# A nanobody against a YkgJ family cysteine cluster protein from Novosphingobium

The target is the YkgJ family cysteine cluster protein from Novosphingobium. Everything said here about structure or binding was computed, and none of it has been measured.

Target, which may be one domain of the protein: MSAAAPDLTLESRLCLACGLCCDGTLYEDAKIREDEISDVESIGLTTSRNAQGHPTFAFACHYLDGACCTRYEQWRPSVCSKFFCRVQQRARAGELTEGQALEKIAAARQLVTEVKAVLPDGMPIVEARHHFTRIAARQPDLSPIEARFAVKMFVLERFLDLEFRKADKGHLPAASTSSTPA

Starting nanobody and first template, numbered sequentially along the chain: QVQLVESGGGLVQTGDSLRLSCAASGRTFNILVMGWFRQAPGKERELVAAILWNGGVTYYADFAKGRFTISRDNAKNMLYLRMSSLKPEDTAVYYCAAFVVDEDGEHSGPKFYWGQGTQVTVSS

Computed backbone of the complex, before any changes:
């Protein structure tokens, strides 16, 4: 048990153990509010706009150290404190204990480690999906490391879609058809 | 678009073997990885095995190693899972999955396609 965060909320303790949003594993960028652009840029984050014109900043975030945001106790864009991944949402709803949520985080981080071991030297995890697309175009001429990457990426991406991301395009037929739309 | 149809499930006894099949159709040339997942009653879905579609690299979950074999026949666009030494805890719905690169280019990225699932029940 870490004694470093006895007063933090459940969601905060999970976030500080995780880091998978900020390192670009789950998402490539974050949407921000128009009125935050100057403040986001003032802390050294580069803003852009997505295809719909919404302002964003890109991951990996340079304030991430390991799993921990080094600005956690300072001003951060509102998305950093208001976005909750599916693991955090389920833990808040009592569907997962904190221990179960931490186990899912640890499993995802282990899979990320396994993918990183087969990425090109120096390539950050945020680039893994683009790397997958590039090597898929070169089938069947994949090197042994690229082949291992493709299979490990399959395992990682499915685990993230199932456990961390909200509904995705590869949705499993039996589990989601019973849900009532919001 | 890739369509996947599983078959070969059924009721078997402990110790039996069973072969599941998955027929892939549509734009199958874009498939990079295929795999099998399973979901037991009251449990979350878990990976069983995966295979590189145009190569020999495989991955197995720990519970499947030594008992299950994933294979493919690209000429027939078929994925297989041979399960041997079956146990009651292998009882689940088994799903075929394809991990595909979207052909649109501008919005490309990896994409999953799923079958409807096939039930395997292992009695004691």
């Amino acid at each position: 048990m870490s004694a470093a965060a006895p007063d933090l909320t459940l969601e905060s303790r999970l976030c500080l153990a995780c880091g998978l949003c900020c390192d670009g594993t789950l998402y490539e960028d974050a949407k921000i509010r128009e009125d935050e652009i100057s403040d986001v840029e003032s802390i050294g984050l580069t803003t852009s706009r997505n295809a719909q014109g919404h302002p964003t900043f890109a991951f990996a975030c340079h304030y991430l150290d390991g799993a921990c945001c080094t600005r956690y106790e300072q001003w951060r864009p509102s998305v950093c404190s208001k976005f909750f991944c599916r693991v955090q949402q389920r833990a808040r709803a009592g569907e997962l204990t904190e221990g179960q949520a931490l186990e899912k985080i640890a499993a995802a981080r282990q899979l990320v480690t396994e993918v990183k071991a087969v990425l090109p030297d120096g390539m950050p995890i945020v680039e893994a999906r683009h790397h997958f697309t590039r090597i898929a175009a070169r089938q069947p001429d994949l090197s042994p490391i690229e082949a291992r990457f493709a299979v490990k990426m399959f395992v990682l991406e499915r685990f993230l879609d199932l456990e961390f991301r909200k509904a995705d395009k590869g949705h499993l037929p039996a589990a989601s058809t019973s849900s009532t739309p919001a | 678009q890739v369509q996947l149809v599983e078959s070969g499930g059924g009721l078997v006894q402990t110790g039996d073997s069973l072969r599941l099949s998955c027929a892939a159709s549509g734009r199958t040339f874009n498939i990079l990885v295929m795999g099998w997942f399973r979901q037991a009653p009251g449990k979350e879905r878990e990976l069983v095995a995966a295979i590189l579609w145009n190569g020999g690299v495989t991955y197995y979950a720990d519970f499947a190693k030594g008992r299950f074999t994933i294979s493919r026949d690209n000429a027939k666009n078929m994925l297989y899972l041979r399960m041997s030494s079956l146990k009651p805890e292998d009882t689940a719905v088994y799903y075929c999955a394809a991990f595909v690169v979207d052909e649109d280019g501008e919005h490309s990225g990896p994409k999953f396609y799923w079958g409807q699932g096939t039930q395997v029940t292992v009695s004691s």

## The CDR2 tip

The first mutant carried N54S. In the template, the binder's N54 sat in CDR2 and packed against P140 in a loop of the target.

Affinity for the target after N54S was predicted to be improved, so S54 was carried into the template. The new serine made only a slight contact with the target's P140. A shorter side chain that touches less is not an obvious gain, and the contacts do not explain this one.

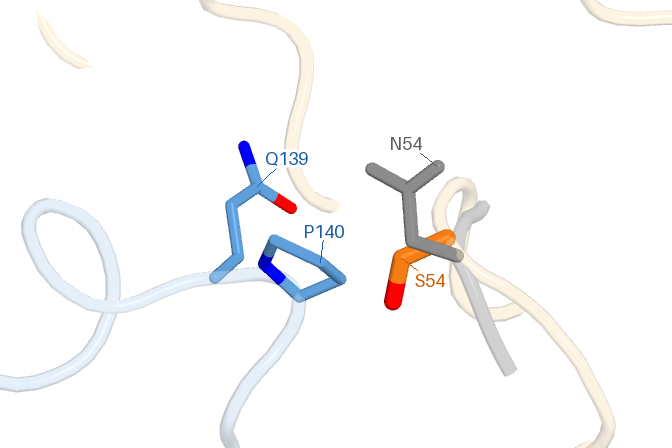
Close-up of N54S, with the old side chain gray, the new one orange and the target's Q139 and P140 blue. Here and below, any dashes link polar atoms that lie close in one sampled model; a bond that most other predictions lack is treated as absent in the text.

## CDR1 and the start of CDR3

The next mutant carried M34F. The binder's M34, in CDR1, lay at the margin of the interface, with no more than a light contact to the target's F154.

Benchmarked against the template, the M34F variant ranked lower for predicted binding, and M34 was kept. F34 touched the target's F154 as lightly as methionine had, so the contacts give no reason for the loss.

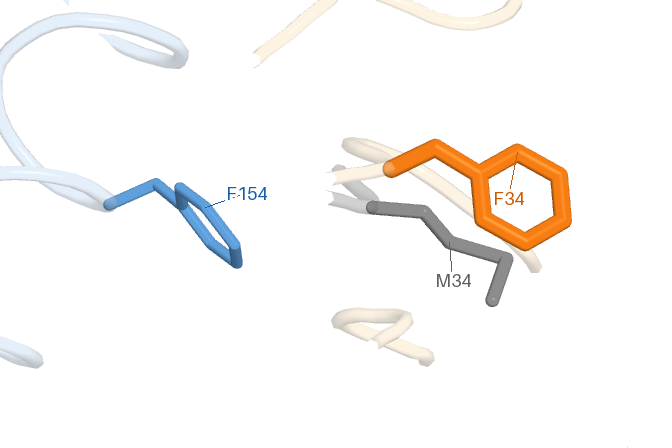
Close-up of M34F beside the target's F154.

The following mutant combined I31Y + G109Y. The binder's I31, in CDR1, made a hydrogen bond to the target's Q139 through its backbone, while G109, in CDR3, lightly touched the target's T133 and T177.

Modelled in complex with the target, the I31Y + G109Y variant was seemingly a much weaker binder, and the template did not change. Neither tyrosine could be placed reliably, so there are no new contacts to interpret. Both edits add bulk, most of all at G109, which had no side chain; crowding is a plausible cause, but the two were not tested apart.

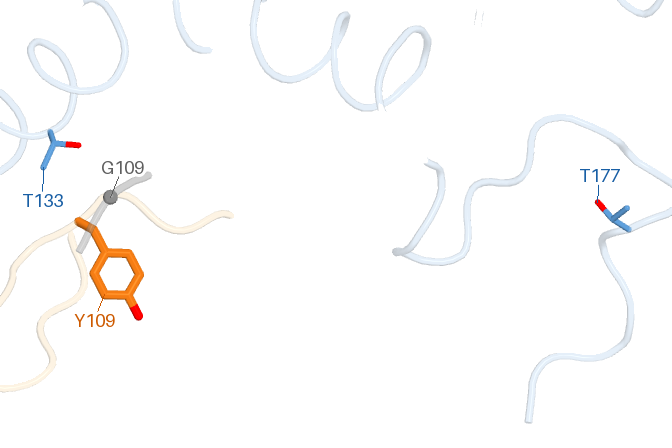
Close-up of G109Y, with the target's T133 and T177.

V33T + F99L came next. The binder's V33, in CDR1, packed on the target's A150, V151 and F154. F99, in CDR3, packed on the target's F132 and F154.

Should V33T + F99L be made, recognition of the target was predicted to deteriorate sharply, so both original residues stayed. T33 kept only the contact with F154, whereas L99 still reached F132 and F154. S54 gained a hydrogen bond to the target's Q139. Threonine is close to valine in size but more polar, which probably suits this greasy patch less well, though the share due to F99L is unknown.

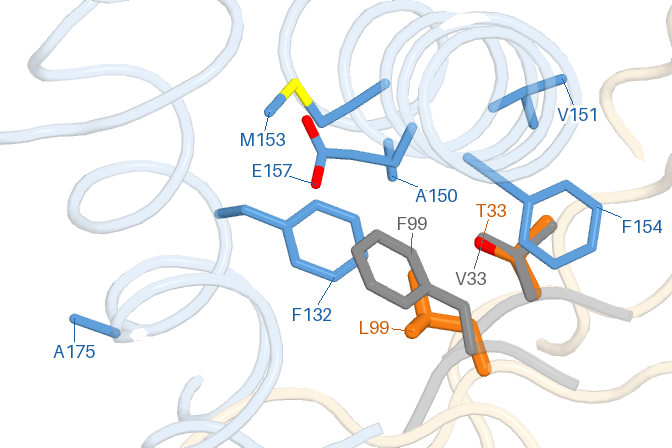
Close-up of V33T and F99L, with the target's F132, A150, V151 and F154 among the residues drawn.

Another mutant paired G35L + A97L. These small binder residues, G35 in CDR1 and A97 in CDR3, each lightly touched the target's F154.

G35L + A97L probably impairs binding badly, according to the predictions, and the template was left alone. Neither leucine had a dependable modelled position. Two much larger side chains in place of glycine and alanine may have been too bulky here, but the pair does not show which did the harm.

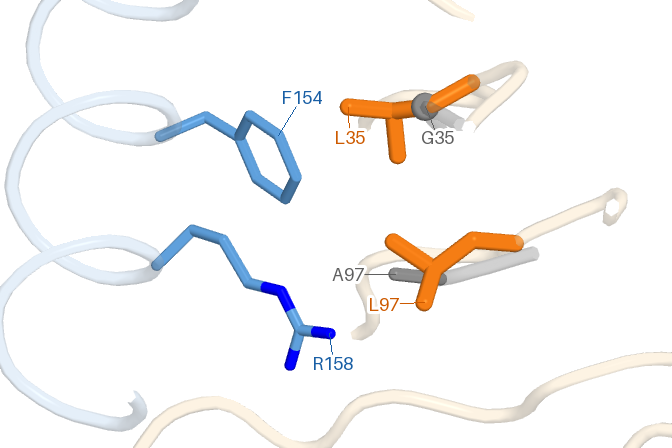
Close-up of G35L and A97L, with the target's F154 and R158.

## The far end of CDR3

This mutant joined K111E + F112V. The binder's K111 had no lasting contact with the target. Its neighbour F112 packed on the target's F154, E157 and R158.

Affinity for the target after K111E + F112V was predicted to be greatly improved, and both edits entered the template. V112 kept only R158 of its predecessor's contacts, and E111 still had no steady partner. Elsewhere, the binder's E44 came to pack on the target's R90, while the I31 backbone hydrogen bond to Q139 disappeared. Such a contact list does not account for so large a gain. The reversal of charge at 111 may matter at longer range, but neither edit was tried alone.

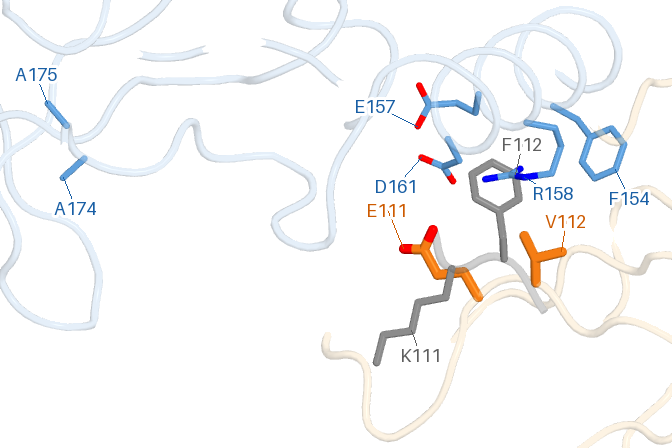
Close-up of K111E and F112V, with the target's F154, E157 and R158 among the residues drawn.

## CDR1, the CDR2 flank and position 99

F29Y was a single edit in CDR1. The binder's F29 made only a passing contact with the target's Q139.

Benchmarked against the new template, the F29Y variant ranked far lower for predicted binding, and F29 was retained. Y29 touched Q139 just as lightly. With the contacts unchanged, the interface offers no explanation; the added polar hydroxyl may have disturbed the binder itself.

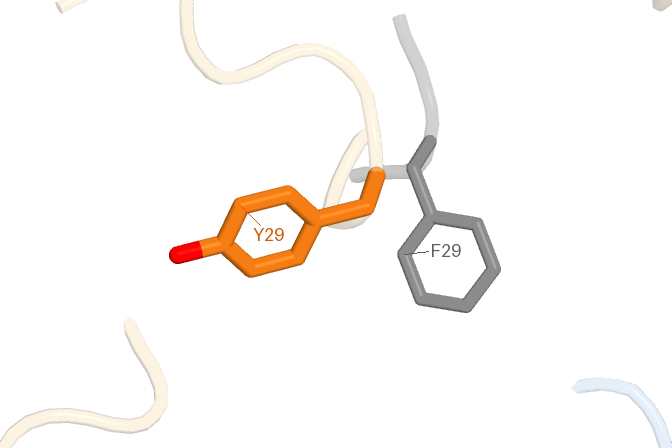
Close-up of F29Y, where no target residue is close enough to be drawn.

Y59F addressed the CDR2 flank. The binder's Y59 made a hydrogen bond to the target's E114 and packed on V155.

Modelled in complex with the target, the Y59F variant was seemingly about equal as a binder, and the template kept Y59. F59 held on to V155 but, lacking the hydroxyl, lost the bond to E114. I31 regained its backbone hydrogen bond to Q139, and V33 packed on A150. These gains may have offset the loss, or the bond to E114 may have been worth little.

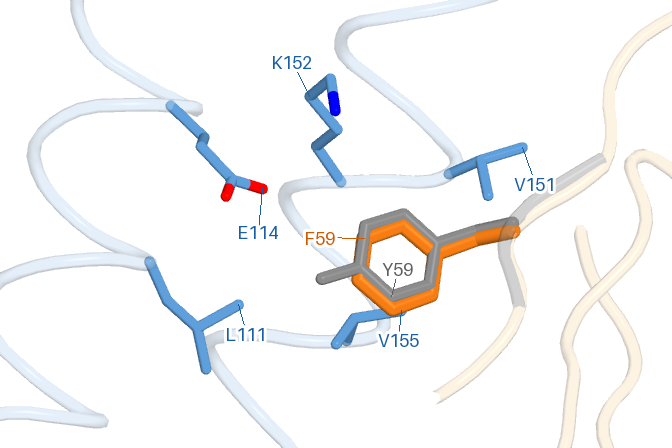
Close-up of Y59F, with the target's E114, V151 and V155 among the residues drawn.

F99Y returned to CDR3. The binder's F99 still packed on the target's F132 and F154.

Should F99Y be made, recognition of the target was predicted to continue much as before, and F99 remained in the template. Y99 packed on the same two phenylalanines, and V33 gained A150. Tyrosine keeps the aromatic ring, which probably explains why so little changed.

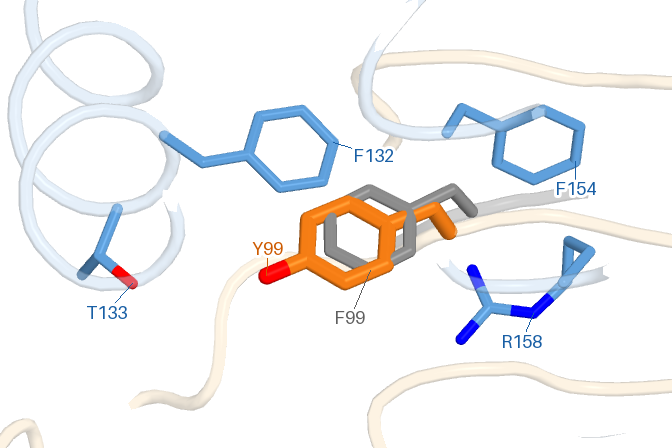
Close-up of F99Y, with the target's F132, F154 and R158 among the residues drawn.

V57L tested CDR2. The binder's V57 packed on the target's A147, R148 and V151.

V57L probably impairs binding severely, by the same predictions, so valine stayed. L57 packed on the same three residues, I31 recovered its backbone hydrogen bond to Q139, and E44 no longer sat near the like charge of the target's E163. None of this looks harmful. Leucine's slightly greater size may fit poorly, but the contacts do not show it.

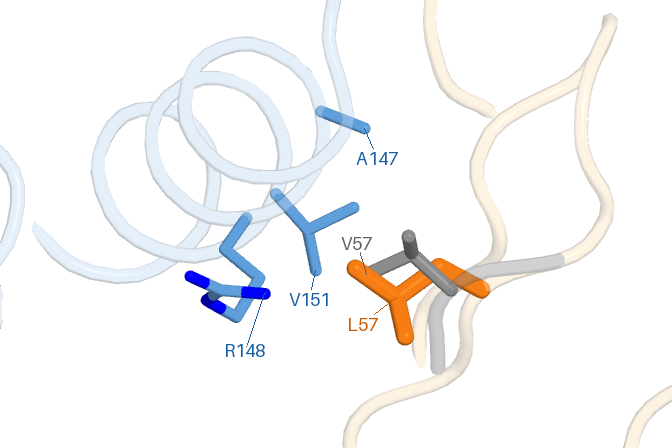
Close-up of V57L, with the target's A147, R148 and V151.

The next mutant combined A50V + F99I. The binder's A50, in CDR2, packed on the target's F154, and F99 packed on F132 and F154.

Affinity for the target after A50V + F99I was predicted to be strongly reduced, and neither edit was kept. V50 added a contact with V151, and I99 preserved both of the old ones, yet the binder shifted on the target. S54 gained a hydrogen bond to Q139 while E44 lost its packing on R90. The larger side chain at 50 may have forced the shift, but F99I also removed an aromatic ring, and the two effects cannot be separated.

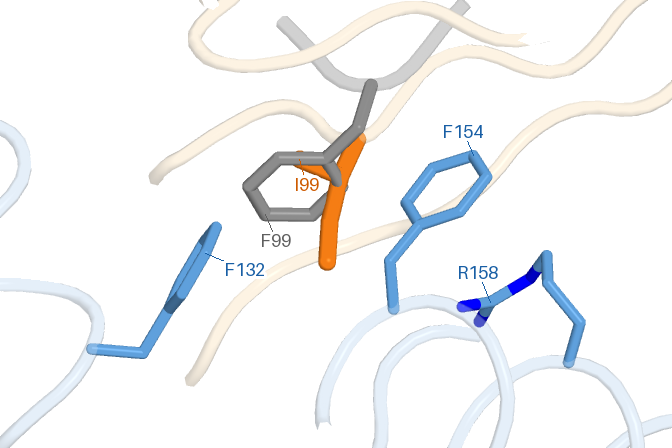
Close-up of F99I, with the target's F132, F154 and R158.

V33L revisited CDR1. In the current template, the binder's V33 packed on the target's F154.

Benchmarked against the template, the V33L variant ranked far lower for predicted binding, and V33 was kept. L33 actually touched more of the target, reaching F132, V151 and F154, and I31 regained its backbone hydrogen bond to Q139. However, V57 lost its contact with A147. The larger leucine probably disturbed its surroundings by more than its own contacts repaid.

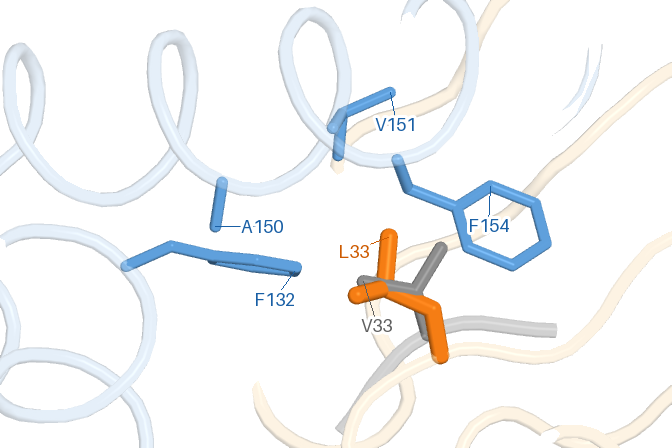
Close-up of V33L, with the target's F132, A150, V151 and F154.

## The CDR2 tip revisited

S54N restored the original asparagine in the newer template, where the binder's S54 had no steady contact with the target.

Modelled in complex with the target, the S54N variant was seemingly about equal as a binder, and S54 remained. N54 formed a hydrogen bond to the target's Q139. That bond probably adds little on balance, and the earlier advantage of serine did not reappear in this context.

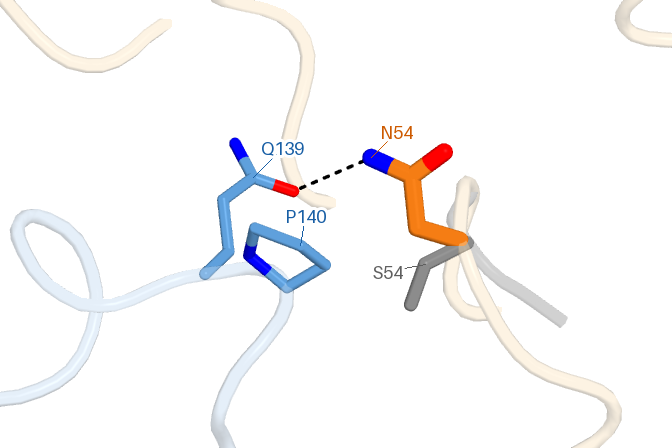
Close-up of S54N, with the target's Q139 and P140.

N30P + S54M followed. The binder's N30, in CDR1, lightly touched the target's Q139, and S54 again had no lasting partner.

Should N30P + S54M be made, recognition of the target was predicted to stay roughly unaltered, so the template did not change. P30 touched Q139 as lightly as before, M54 packed on Q139 and P140, and I31 regained its backbone hydrogen bond to Q139. The extra contacts brought no clear predicted benefit, perhaps because this edge contributes little.

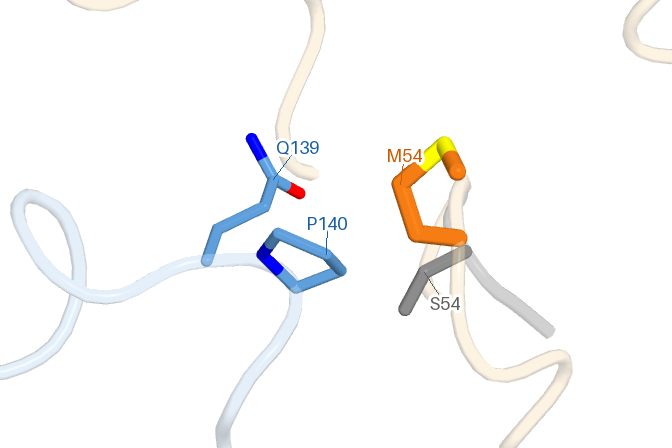
Close-up of S54M, with the target's Q139 and P140.

## CDR3 against F132, F154 and R158

F99D placed an acid where the binder's F99 had packed on the target's F132 and F154.

F99D probably improves binding, the predictions indicated, and D99 joined the template. It still packed against F132 and F154 and added a salt bridge to the target's R158. I31 regained its backbone hydrogen bond to Q139, L32 packed on A150, and V33 on F132, although E44 lost its packing on R90. The attraction between the acid and R158 is the likeliest reason for the gain.

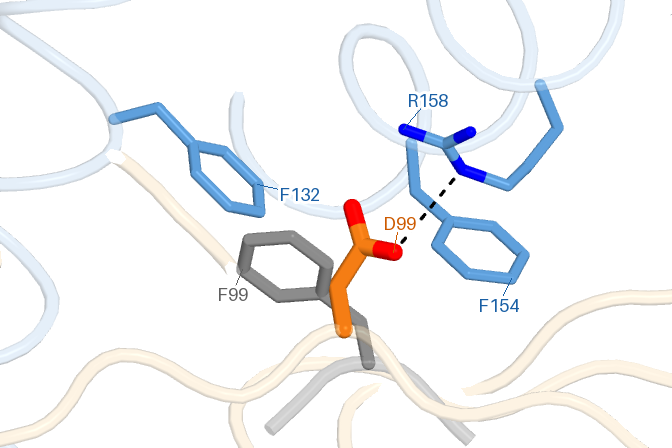
Close-up of F99D, with the target's F132, F154 and R158.

P110L + V112L altered two more CDR3 positions. The binder's P110 packed on the target's F132, and V112 on R158.

Affinity for the target after P110L + V112L was predicted to be reduced, and both edits were dropped. L110 added A136 to its contact with F132, and L112 still packed on R158. Meanwhile V33 lost F132 and V151, and D99 lost F132. The bulkier leucines may have upset these neighbours, though the pair leaves open which one was responsible.

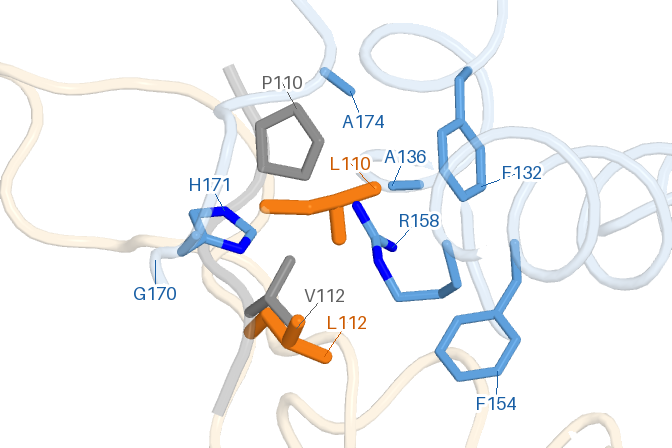
Close-up of P110L and V112L, with the target's F132, A136, F154 and R158 among the residues drawn.

## The resulting complex

The best design carried N54S + F99D + K111E + F112V and was predicted to bind far better than the starting nanobody.

Final nanobody: QVQLVESGGGLVQTGDSLRLSCAASGRTFNILVMGWFRQAPGKERELVAAILWSGGVTYYADFAKGRFTISRDNAKNMLYLRMSSLKPEDTAVYYCAADVVDEDGEHSGPEVYWGQGTQVTVSS

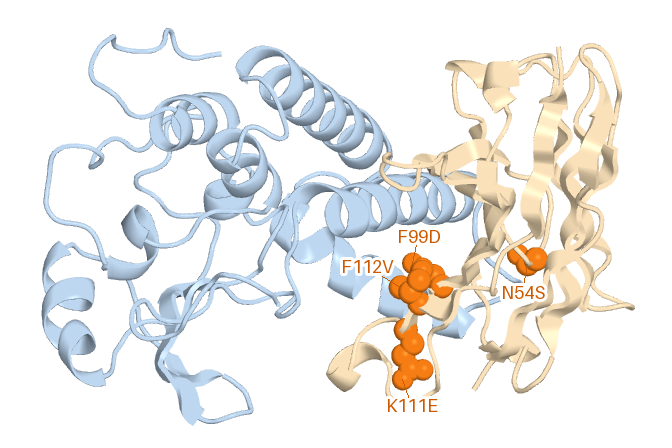
The whole final complex, with the target pale blue, the binder pale orange and the side chains that differ from the start shown as orange spheres.

## What this target wants from a binder

The predictions favor a compact, greasy centre. The binder's V33 and A50 meet the target's F154, while V57 packs on A147, R148 and V151. Valine should stay at 33 and 57, since leucine alone was predicted to be far worse at either. Larger residues at 35, 50 and 97 also look risky, though they were tested only in pairs.

Position 99 favors a side chain that can lie against the target's F132 and F154 and also answer the charge of R158. Aspartate did both; phenylalanine and tyrosine ranked about equally behind it. Leucine and isoleucine appeared only in poor pairs, so their own effects remain uncertain.

At the far end of CDR3, E111 with V112 was strongly favored over K111 with F112, but only as a pair. P110 and V112 are best left in place together. M34 and F29 also deserve to be kept, even though their contacts do not explain why.

The CDR2 tip is more forgiving. Serine, asparagine and, alongside N30P, methionine ranked about the same at 54 in the later template, so added contacts with Q139 or P140 are a weak guide there. The hydroxyl of Y59 also seems dispensable. The broader lesson is to match charge where the target offers R158, and to be wary of adding bulk to the centre merely to gain contacts.